The target was dynein light chain roadblock.

Target sequence: MSDVEETLKRIQSQKNVAGVIVMDSSGRAIRSTLDDEATQQHCILLHQLCDKSKSVIRELDGSNDLTFLRLRTRKHEIMIAPDKDFLLAVIQNISAQF

Starting nanobody, numbered sequentially along the chain: EVQLVESGGGLVQPGGSLTLSCAASGFTLRGYAVAWYRQAPGKKRELVAYINKYDDADYMDSVKGRFTISRDNAKNSVYLQMNSLRAEDTAVYYCAKQKPGNVSRDSDSFKYWGQGTLVTVSS

Computed backbone of the complex, before any changes:
Amino acid sequence: MSDVEETLKRIQSQKNVAGVIVMDSSGRAIRSTLDDEATQQHCILLHQLCDKSKSVIRELDGSNDLTFLRLRTRKHEIMIAPDKDFLLAVIQNISAQF
Amino acid sequence: EVQLVESGGGLVQPGGSLTLSCAASGFTLRGYAVAWYRQAPGKKRELVAYINKYDDADYMDSVKGRFTISRDNAKNSVYLQMNSLRAEDTAVYYCAKQKPGNVSRDSDSFKYWGQGTLVTVSS
Repeated sequence: MSDVEETLKRIQSQKNVAGVIVMDSSGRAIRSTLDDEATQQHCILLHQLCDKSKSVIRELDGSNDLTFLRLRTRKHEIMIAPDKDFLLAVIQNISAQF
Repeated sequence: EVQLVESGGGLVQPGGSLTLSCAASGFTLRGYAVAWYRQAPGKKRELVAYINKYDDADYMDSVKGRFTISRDNAKNSVYLQMNSLRAEDTAVYYCAKQKPGNVSRDSDSFKYWGQGTLVTVSS
């Protein structure tokens, strides 16, 4: 648990990082730098998106696996890295100066 | 009424220090990001400092090392310690709370803007 907290702080200190969420394989938040409302909304939606995206990749090529998903919006970018036991989401600023 | 109230501004010489305060009443700052913005005459409002719920802080480049944002959840308040003040720091300073569920650091992601507190740095 302290290792996750140290890693989260390191990622959050990187340039232009607005937030970091670590969630378990069921989509429940383990740690998040965002407020509770943002955390809950992002976990539900991003977990569903990641599950569907994994299914899309397997339908296209059953010998392949999704390793990274990036959503670029007008205001920010959400990078999603699935792992065996966890899902990491990193939000980076695009429009804001920092 | 639900608002953030800024205070602590004033006239100070270059190289001087001021501590700005941002107090909330009618809602909590605990668990939410809070930002300090400033607006000089004729310029757009700009983000100066940002603090998340874990007290991790980010700063605009020109104030890094001189300004420190901090939070006191027991007093439902956020502070901006400003050291080594320069003429270009002259502005009205505002604090604002990030809207629940928002993650962007654009000004429309924040609410409860007060009237601000004027900081004048003049030799």

All structures and binding effects described here were predicted by computation, and none was measured.

## Round 1: Gly101 and Val103

With p.Gly101Asn and p.Val103Leu in CDR3, the nanobody was predicted to bind far worse than the starting design, which remained the template. The backbone of Gly101 had hydrogen-bonded to target Asp35, while Val103 had rested against target Leu34, His76 and Ile91. The variant could not be placed reliably on the target, so its contacts were unknown. Adding a side chain at 101 or moving the branch point at 103 may have spoiled the loop's fit.

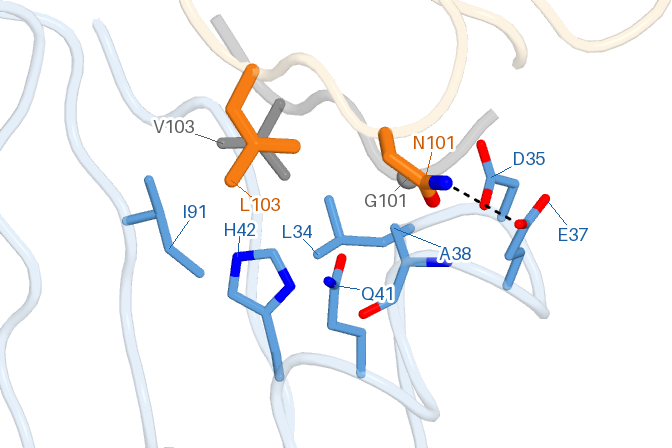
Binder p.Gly101Asn and p.Val103Leu, with old side chains in gray, new ones in orange and target residues, including Leu34, Asp35 and Ile91, in blue. The close-ups each come from a single predicted structure, whose polar contacts are dashed; the text follows the consensus of the predictions, so the two can differ.

## Round 2: Lys53 and Asp108

Combining p.Lys53Asn in CDR2 with p.Asp108Glu in CDR3 was expected to give a much weaker binder, and neither was kept. Lys53 had formed a salt bridge with target Asp36, hydrogen-bonded to the target backbone at Ser32 and Leu34, and lain against Thr33 and Leu34. Binder Asp108 had paired with target Lys75. No dependable complex emerged. Glutamate preserves charge, whereas asparagine lacks both the charge and the reach of lysine, which made position 53 the likelier cause.

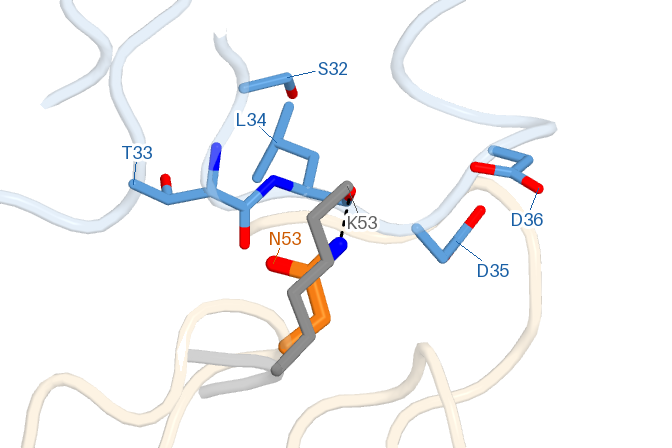
Binder p.Lys53Asn beside target residues Ser32 to Asp36.

## Round 3: Lys53

On its own, p.Lys53Gln was predicted to make the nanobody bind far worse, so the template stood. Although the variant's position on the target was uncertain, this round showed that replacing Lys53 was enough for a large predicted loss. Glutamine can donate hydrogen bonds but is neutral, suggesting that the salt bridge to target Asp36, or the length needed to span this segment, mattered.

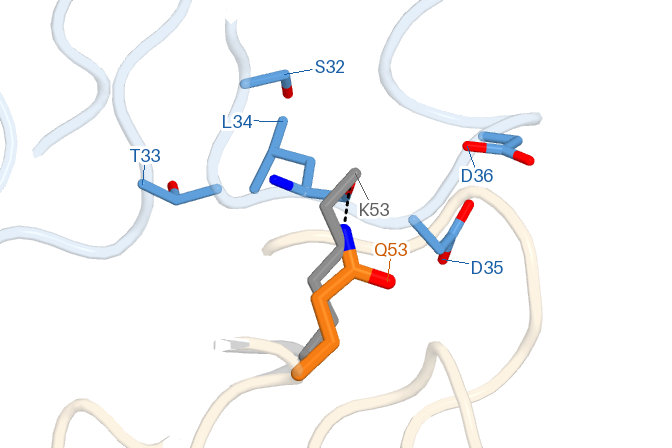
Binder p.Lys53Gln with target Ser32, Thr33, Leu34, Asp35 and Asp36.

## Round 4: Tyr54 and Gly101

The variant carrying p.Tyr54Asp in CDR2 and p.Gly101Val in CDR3 was expected to be a far weaker binder and was set aside. Tyr54 had touched target Ser32 and Thr33, with hydrogen bonds to target Arg31 and the Ser32 backbone. Without a trustworthy new structure, two explanations remained open. Aspartate removed the ring that supplied this packing, and valine may have disturbed the backbone hydrogen bond from position 101 to target Asp35.

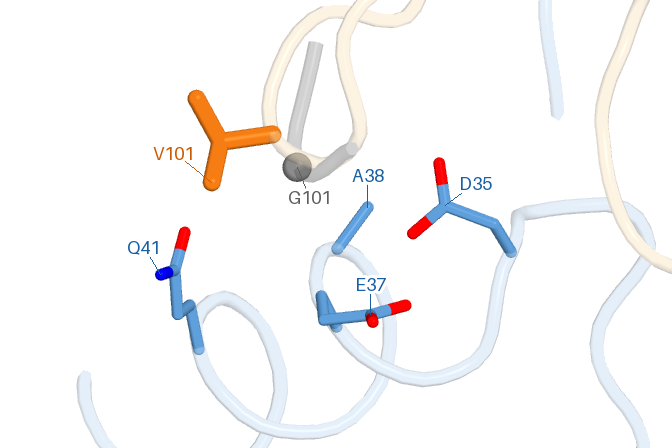
Binder p.Gly101Val, laid onto the template's pose, near target Asp35, Glu37, Ala38 and Gln41.

## Round 5: Gly31

After p.Gly31Leu in CDR1, the nanobody was predicted to bind much worse, and glycine was retained. Gly31 had only grazed target Asp35, and the variant had no well-defined binding mode, so the contacts did not explain the loss. Glycine takes little room and allows unusual backbone angles, and either property may have been needed here.

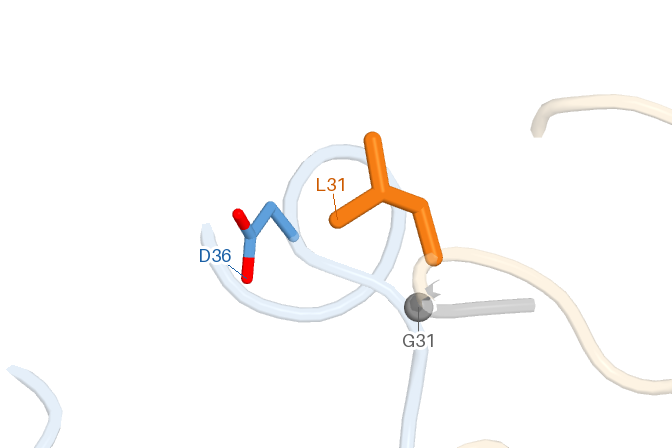
Binder p.Gly31Leu, superimposed on the template's pose, beside target Asp36.

## Round 6: Asp58 and Arg105

Together, p.Asp58Lys in CDR2 and p.Arg105Trp in CDR3 were expected to give a stronger binder, and this variant became the template. Lys58 kept the contact that aspartate had made with target Phe98 and added hydrogen bonds to the target backbone at Gln12, Gln14 and Val17. Unlike a carboxylate, its amino group can donate to backbone carbonyls.

Where Arg105 had merely brushed the surface, Trp105 settled against target Asn16, Val17, Ala18, Asn93, Ala96 and Phe98, and its backbone hydrogen-bonded to Asn93. A broad, rigid ring plausibly suited this partly nonpolar patch, although neither substitution was tested alone. Among other shifts, binder Tyr50 met target Phe98, and binder Asp106 replaced Asp108 as the partner of target Lys75.

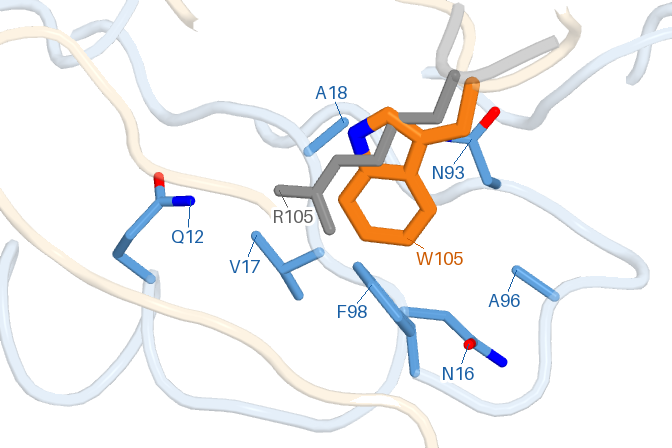
Binder p.Arg105Trp among target Gln12, Asn16, Val17, Ala18, Asn93, Ala96 and Phe98.

## Round 7: Tyr59 and Val103

A design with p.Tyr59Gly in CDR2 and p.Val103Pro in CDR3 was predicted to bind far worse than the new template and was dropped. Tyr59 had made only glancing contact with target Gln97 and Phe98, whereas Val103 had nestled against target Leu34, His42, His76 and Ile91. The new interface could not be defined. Proline restricts the backbone and lacks an amide hydrogen, while glycine loosens the backbone, so either might have reshaped its loop.

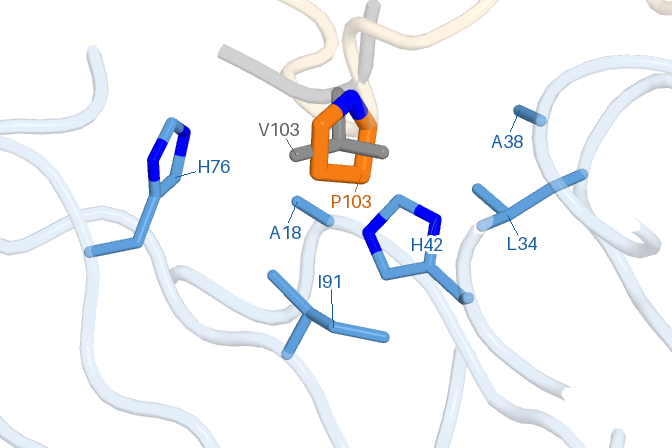
Binder p.Val103Pro with target residues including Leu34, His42, His76 and Ile91.

## Round 8: Lys53

The single substitution p.Lys53Ile was expected to yield a much weaker binder, and lysine stayed. No reliable arrangement was found for the variant. Isoleucine offers nonpolar surface, but its side chain can neither hydrogen-bond to the backbone of target Leu34 nor pair with target Asp36. Taken with asparagine and glutamine, it suggested that this site called for a long, positively charged side chain.

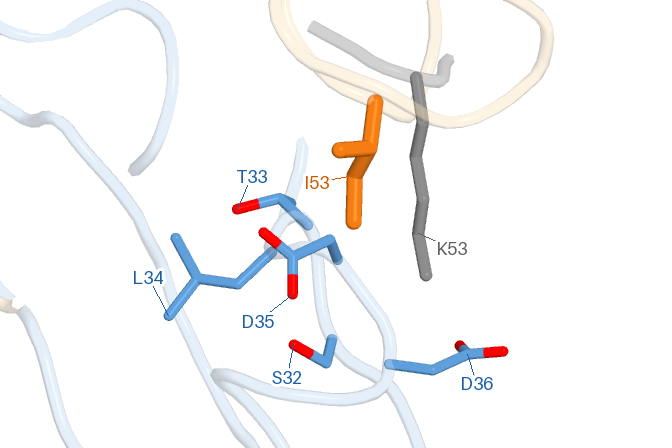
Binder p.Lys53Ile, laid onto the template's pose, alongside target Ser32 to Asp36.

## Round 9: Tyr54

With p.Tyr54His, the nanobody was predicted to bind better, and the substitution entered the template. Like tyrosine, His54 hydrogen-bonded to the backbone of target Ser32 and leaned on target Thr33. Elsewhere, binder Asp56 gained a salt bridge with target Lys9, while binder Asp106 lost its packing against target Lys75. The smaller ring may have done the same local job while letting CDR2 sit more favorably.

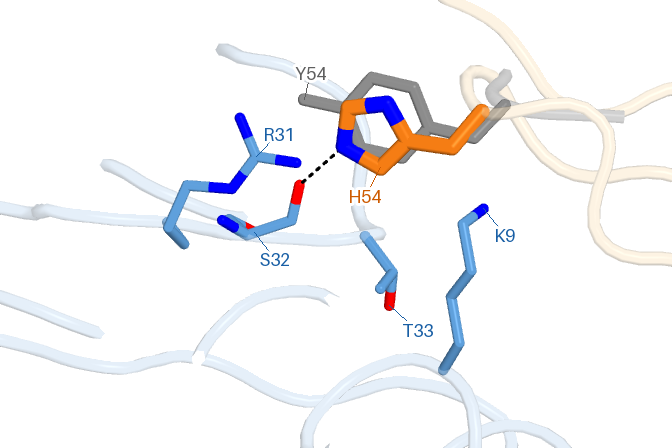
Binder p.Tyr54His near target Lys9, Arg31, Ser32 and Thr33.

## Round 10: Val103 and Ser104

The neighboring CDR3 substitutions p.Val103Ile and p.Ser104Phe were expected to make a stronger binder, and both were carried forward. In the preceding template, Val103 had touched target Ala18, Leu34 and Ile91. Ile103 instead met target Leu34 and His42, with a hydrogen bond from its backbone to target Asn93.

Ser104 had scarcely reached the target, but Phe104 lay against Lys75 and His76 there. An aromatic ring can cover both the hydrocarbon stem of lysine and the ring of histidine, which may have helped offset the lost salt bridge between binder Asp106 and target Lys75. The share of each substitution remained unknown.

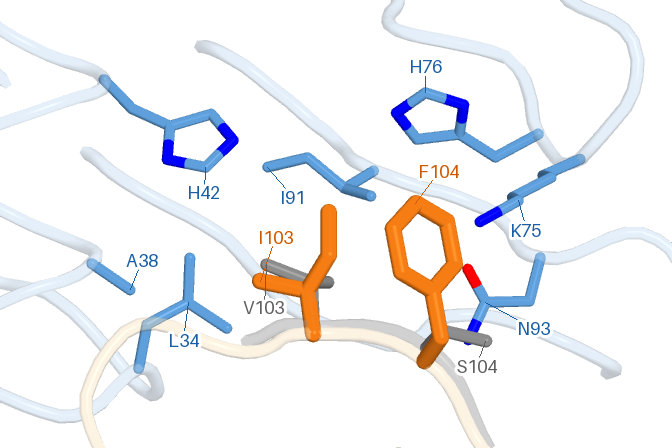
Binder p.Val103Ile and p.Ser104Phe with target residues including Leu34, His42, Lys75, His76 and Asn93.

## Round 11: Phe104

The p.Phe104Ile variant was predicted to bind far worse, so phenylalanine was kept. No credible complex was available for comparison with the ring's packing against target Lys75 and His76. Hydrophobicity alone appeared insufficient. Because serine had been tolerated earlier, the branch close to isoleucine's backbone may have crowded the loop, adding to the cost of losing the ring.

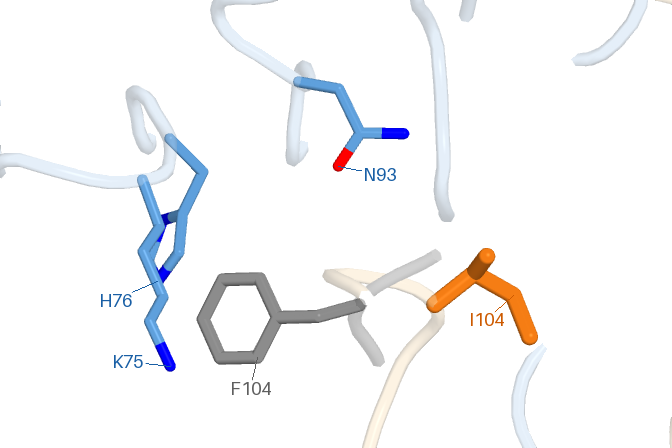
Binder p.Phe104Ile beside target Lys75, His76 and Asn93.

## Round 12: Tyr50 and Tyr59

Introducing p.Tyr50Glu and p.Tyr59Phe into CDR2 was expected to produce a far weaker binder, leaving the template unchanged. Tyr50 had rested on target Phe98, while Tyr59 had only skimmed target Gln97 and Phe98. The variant's placement was unresolved. Exchanging a ring for a charge beside a nonpolar target residue seemed more disruptive than removing a peripheral hydroxyl, but the effects were not separated.

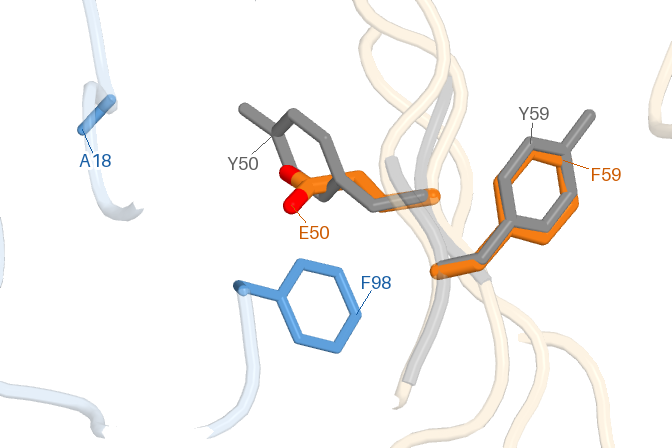
Binder p.Tyr50Glu and p.Tyr59Phe, superimposed on the template's pose, with target Ala18 and Phe98.

## Round 13: Ser107

Carrying p.Ser107Glu in CDR3, the nanobody was predicted to bind better and became the template. Neither serine nor glutamate made a lasting contact with the target, and the only addition was packing between binder Trp105 and target Gln97. An indirect effect on the loop was possible, but the contacts gave no clear explanation.

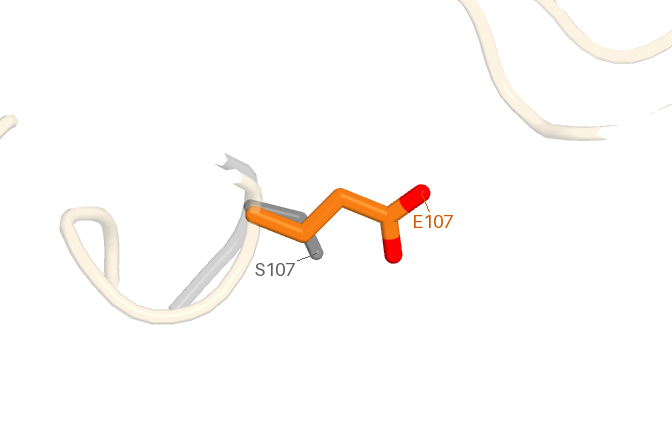
Binder p.Ser107Glu, with no target residue near enough to be drawn.

## Round 14: Asp56 and Gly101

Pairing p.Asp56Pro in CDR2 with p.Gly101Phe in CDR3 was expected to give a much weaker binder, and both were discarded. Asp56 had formed a salt bridge with target Lys9 and touched target Gln12, while the Gly101 backbone had bonded to target Asp35. The new contacts could not be established. Proline removed the charge needed for the bridge, and phenylalanine may have been too bulky where the backbone approached the target.

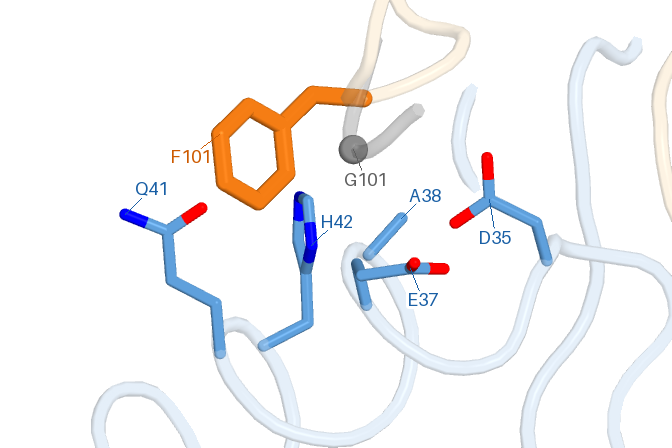
Binder p.Gly101Phe, laid onto the template's pose, near target Asp35, Glu37, Ala38, Gln41 and His42.

## Round 15: Gly101 and Trp105

With p.Gly101Ser and p.Trp105Tyr, the design was predicted to bind far worse and was not retained. It adopted no convincing position on the target. Tyrosine may have covered too little of the patch that Trp105 occupied around target Val17, Ala18 and Phe98. Alternatively, even serine's small side chain may have upset the backbone hydrogen bond to target Asp35.

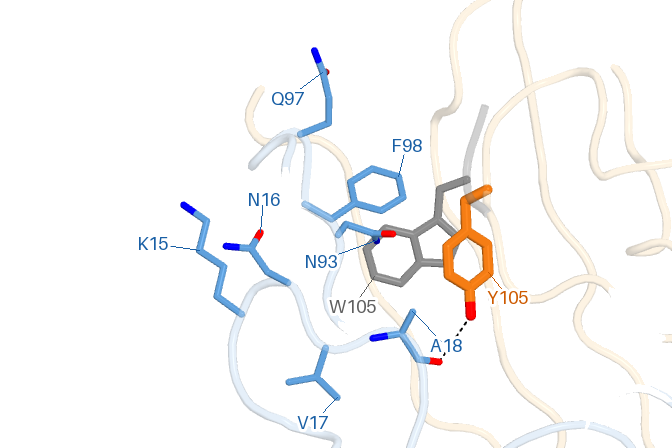
Binder p.Trp105Tyr with target residues including Asn16, Val17, Ala18, Asn93 and Phe98.

## Round 16: Tyr32

The CDR1 substitution p.Tyr32Arg was expected to make a far weaker binder, and tyrosine remained. Tyr32 had lain against target Asp35 and Glu37 and hydrogen-bonded to the latter. Arg32 kept the Asp35 contact and formed a salt bridge with Glu37, while binder Gly31, Ala33 and Lys53 gained hydrogen bonds to the target.

However, binder Pro100 lost its contact with target Glu37, binder Gly101 its hydrogen bond to target Asp35, and binder Lys58 its packing against target Val17. The attractive charge pair apparently came with a rearrangement that cost more than it returned.

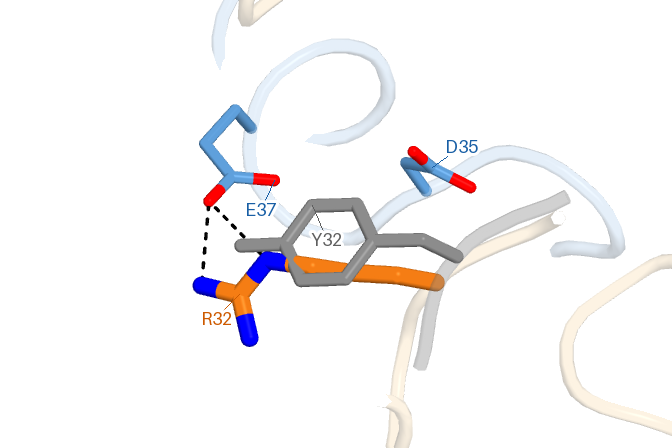
Binder p.Tyr32Arg beside target Asp35 and Glu37.

## The resulting design

The best design was the template from round 13, predicted to bind far better than the start. It carried p.Tyr54His, p.Asp58Lys, p.Val103Ile, p.Ser104Phe, p.Arg105Trp and p.Ser107Glu.

Final sequence: EVQLVESGGGLVQPGGSLTLSCAASGFTLRGYAVAWYRQAPGKKRELVAYINKHDDAKYMDSVKGRFTISRDNAKNSVYLQMNSLRAEDTAVYYCAKQKPGNIFWDEDSFKYWGQGTLVTVSS

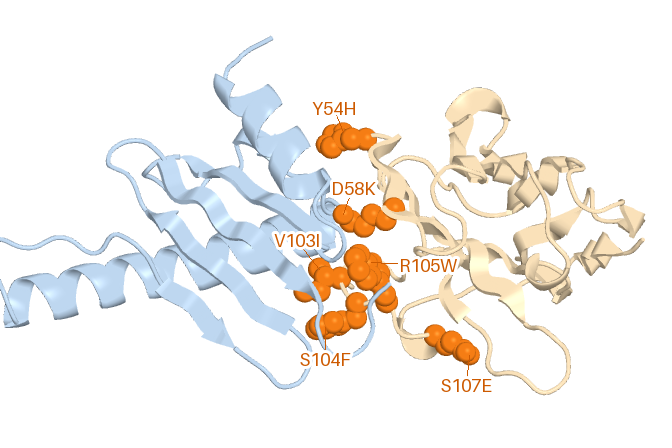
The whole final complex, with the target in pale blue, the binder in pale orange and side chains that differ from the start as orange spheres.

## What the target wanted from a binder

In CDR3, the predictions favored a run of nonpolar side chains: isoleucine at 103 against target Leu34 and His42, a flat ring at 104 against target Lys75 and His76, and tryptophan at 105 across the patch around target Val17 and Phe98. Glutamate was preferred at 107, for unclear reasons.

In CDR2, they favored lysine at 53 for target Asp36, histidine at 54 for target Ser32 and Thr33, an acid at 56 for target Lys9, and lysine at 58 for the target backbone. Binder Tyr50 and framework Leu47 also met target Phe98, while Tyr32 in CDR1 engaged target Asp35 and Glu37.

The predictions argued against neutral replacements for binder Lys53, and against leucine at 31, arginine at 32 and isoleucine at 104. Every replacement of Gly101 also fared badly, as did proline at 56 or 103 and glutamate at 50, although each of these came with a second substitution and so gave a less certain warning.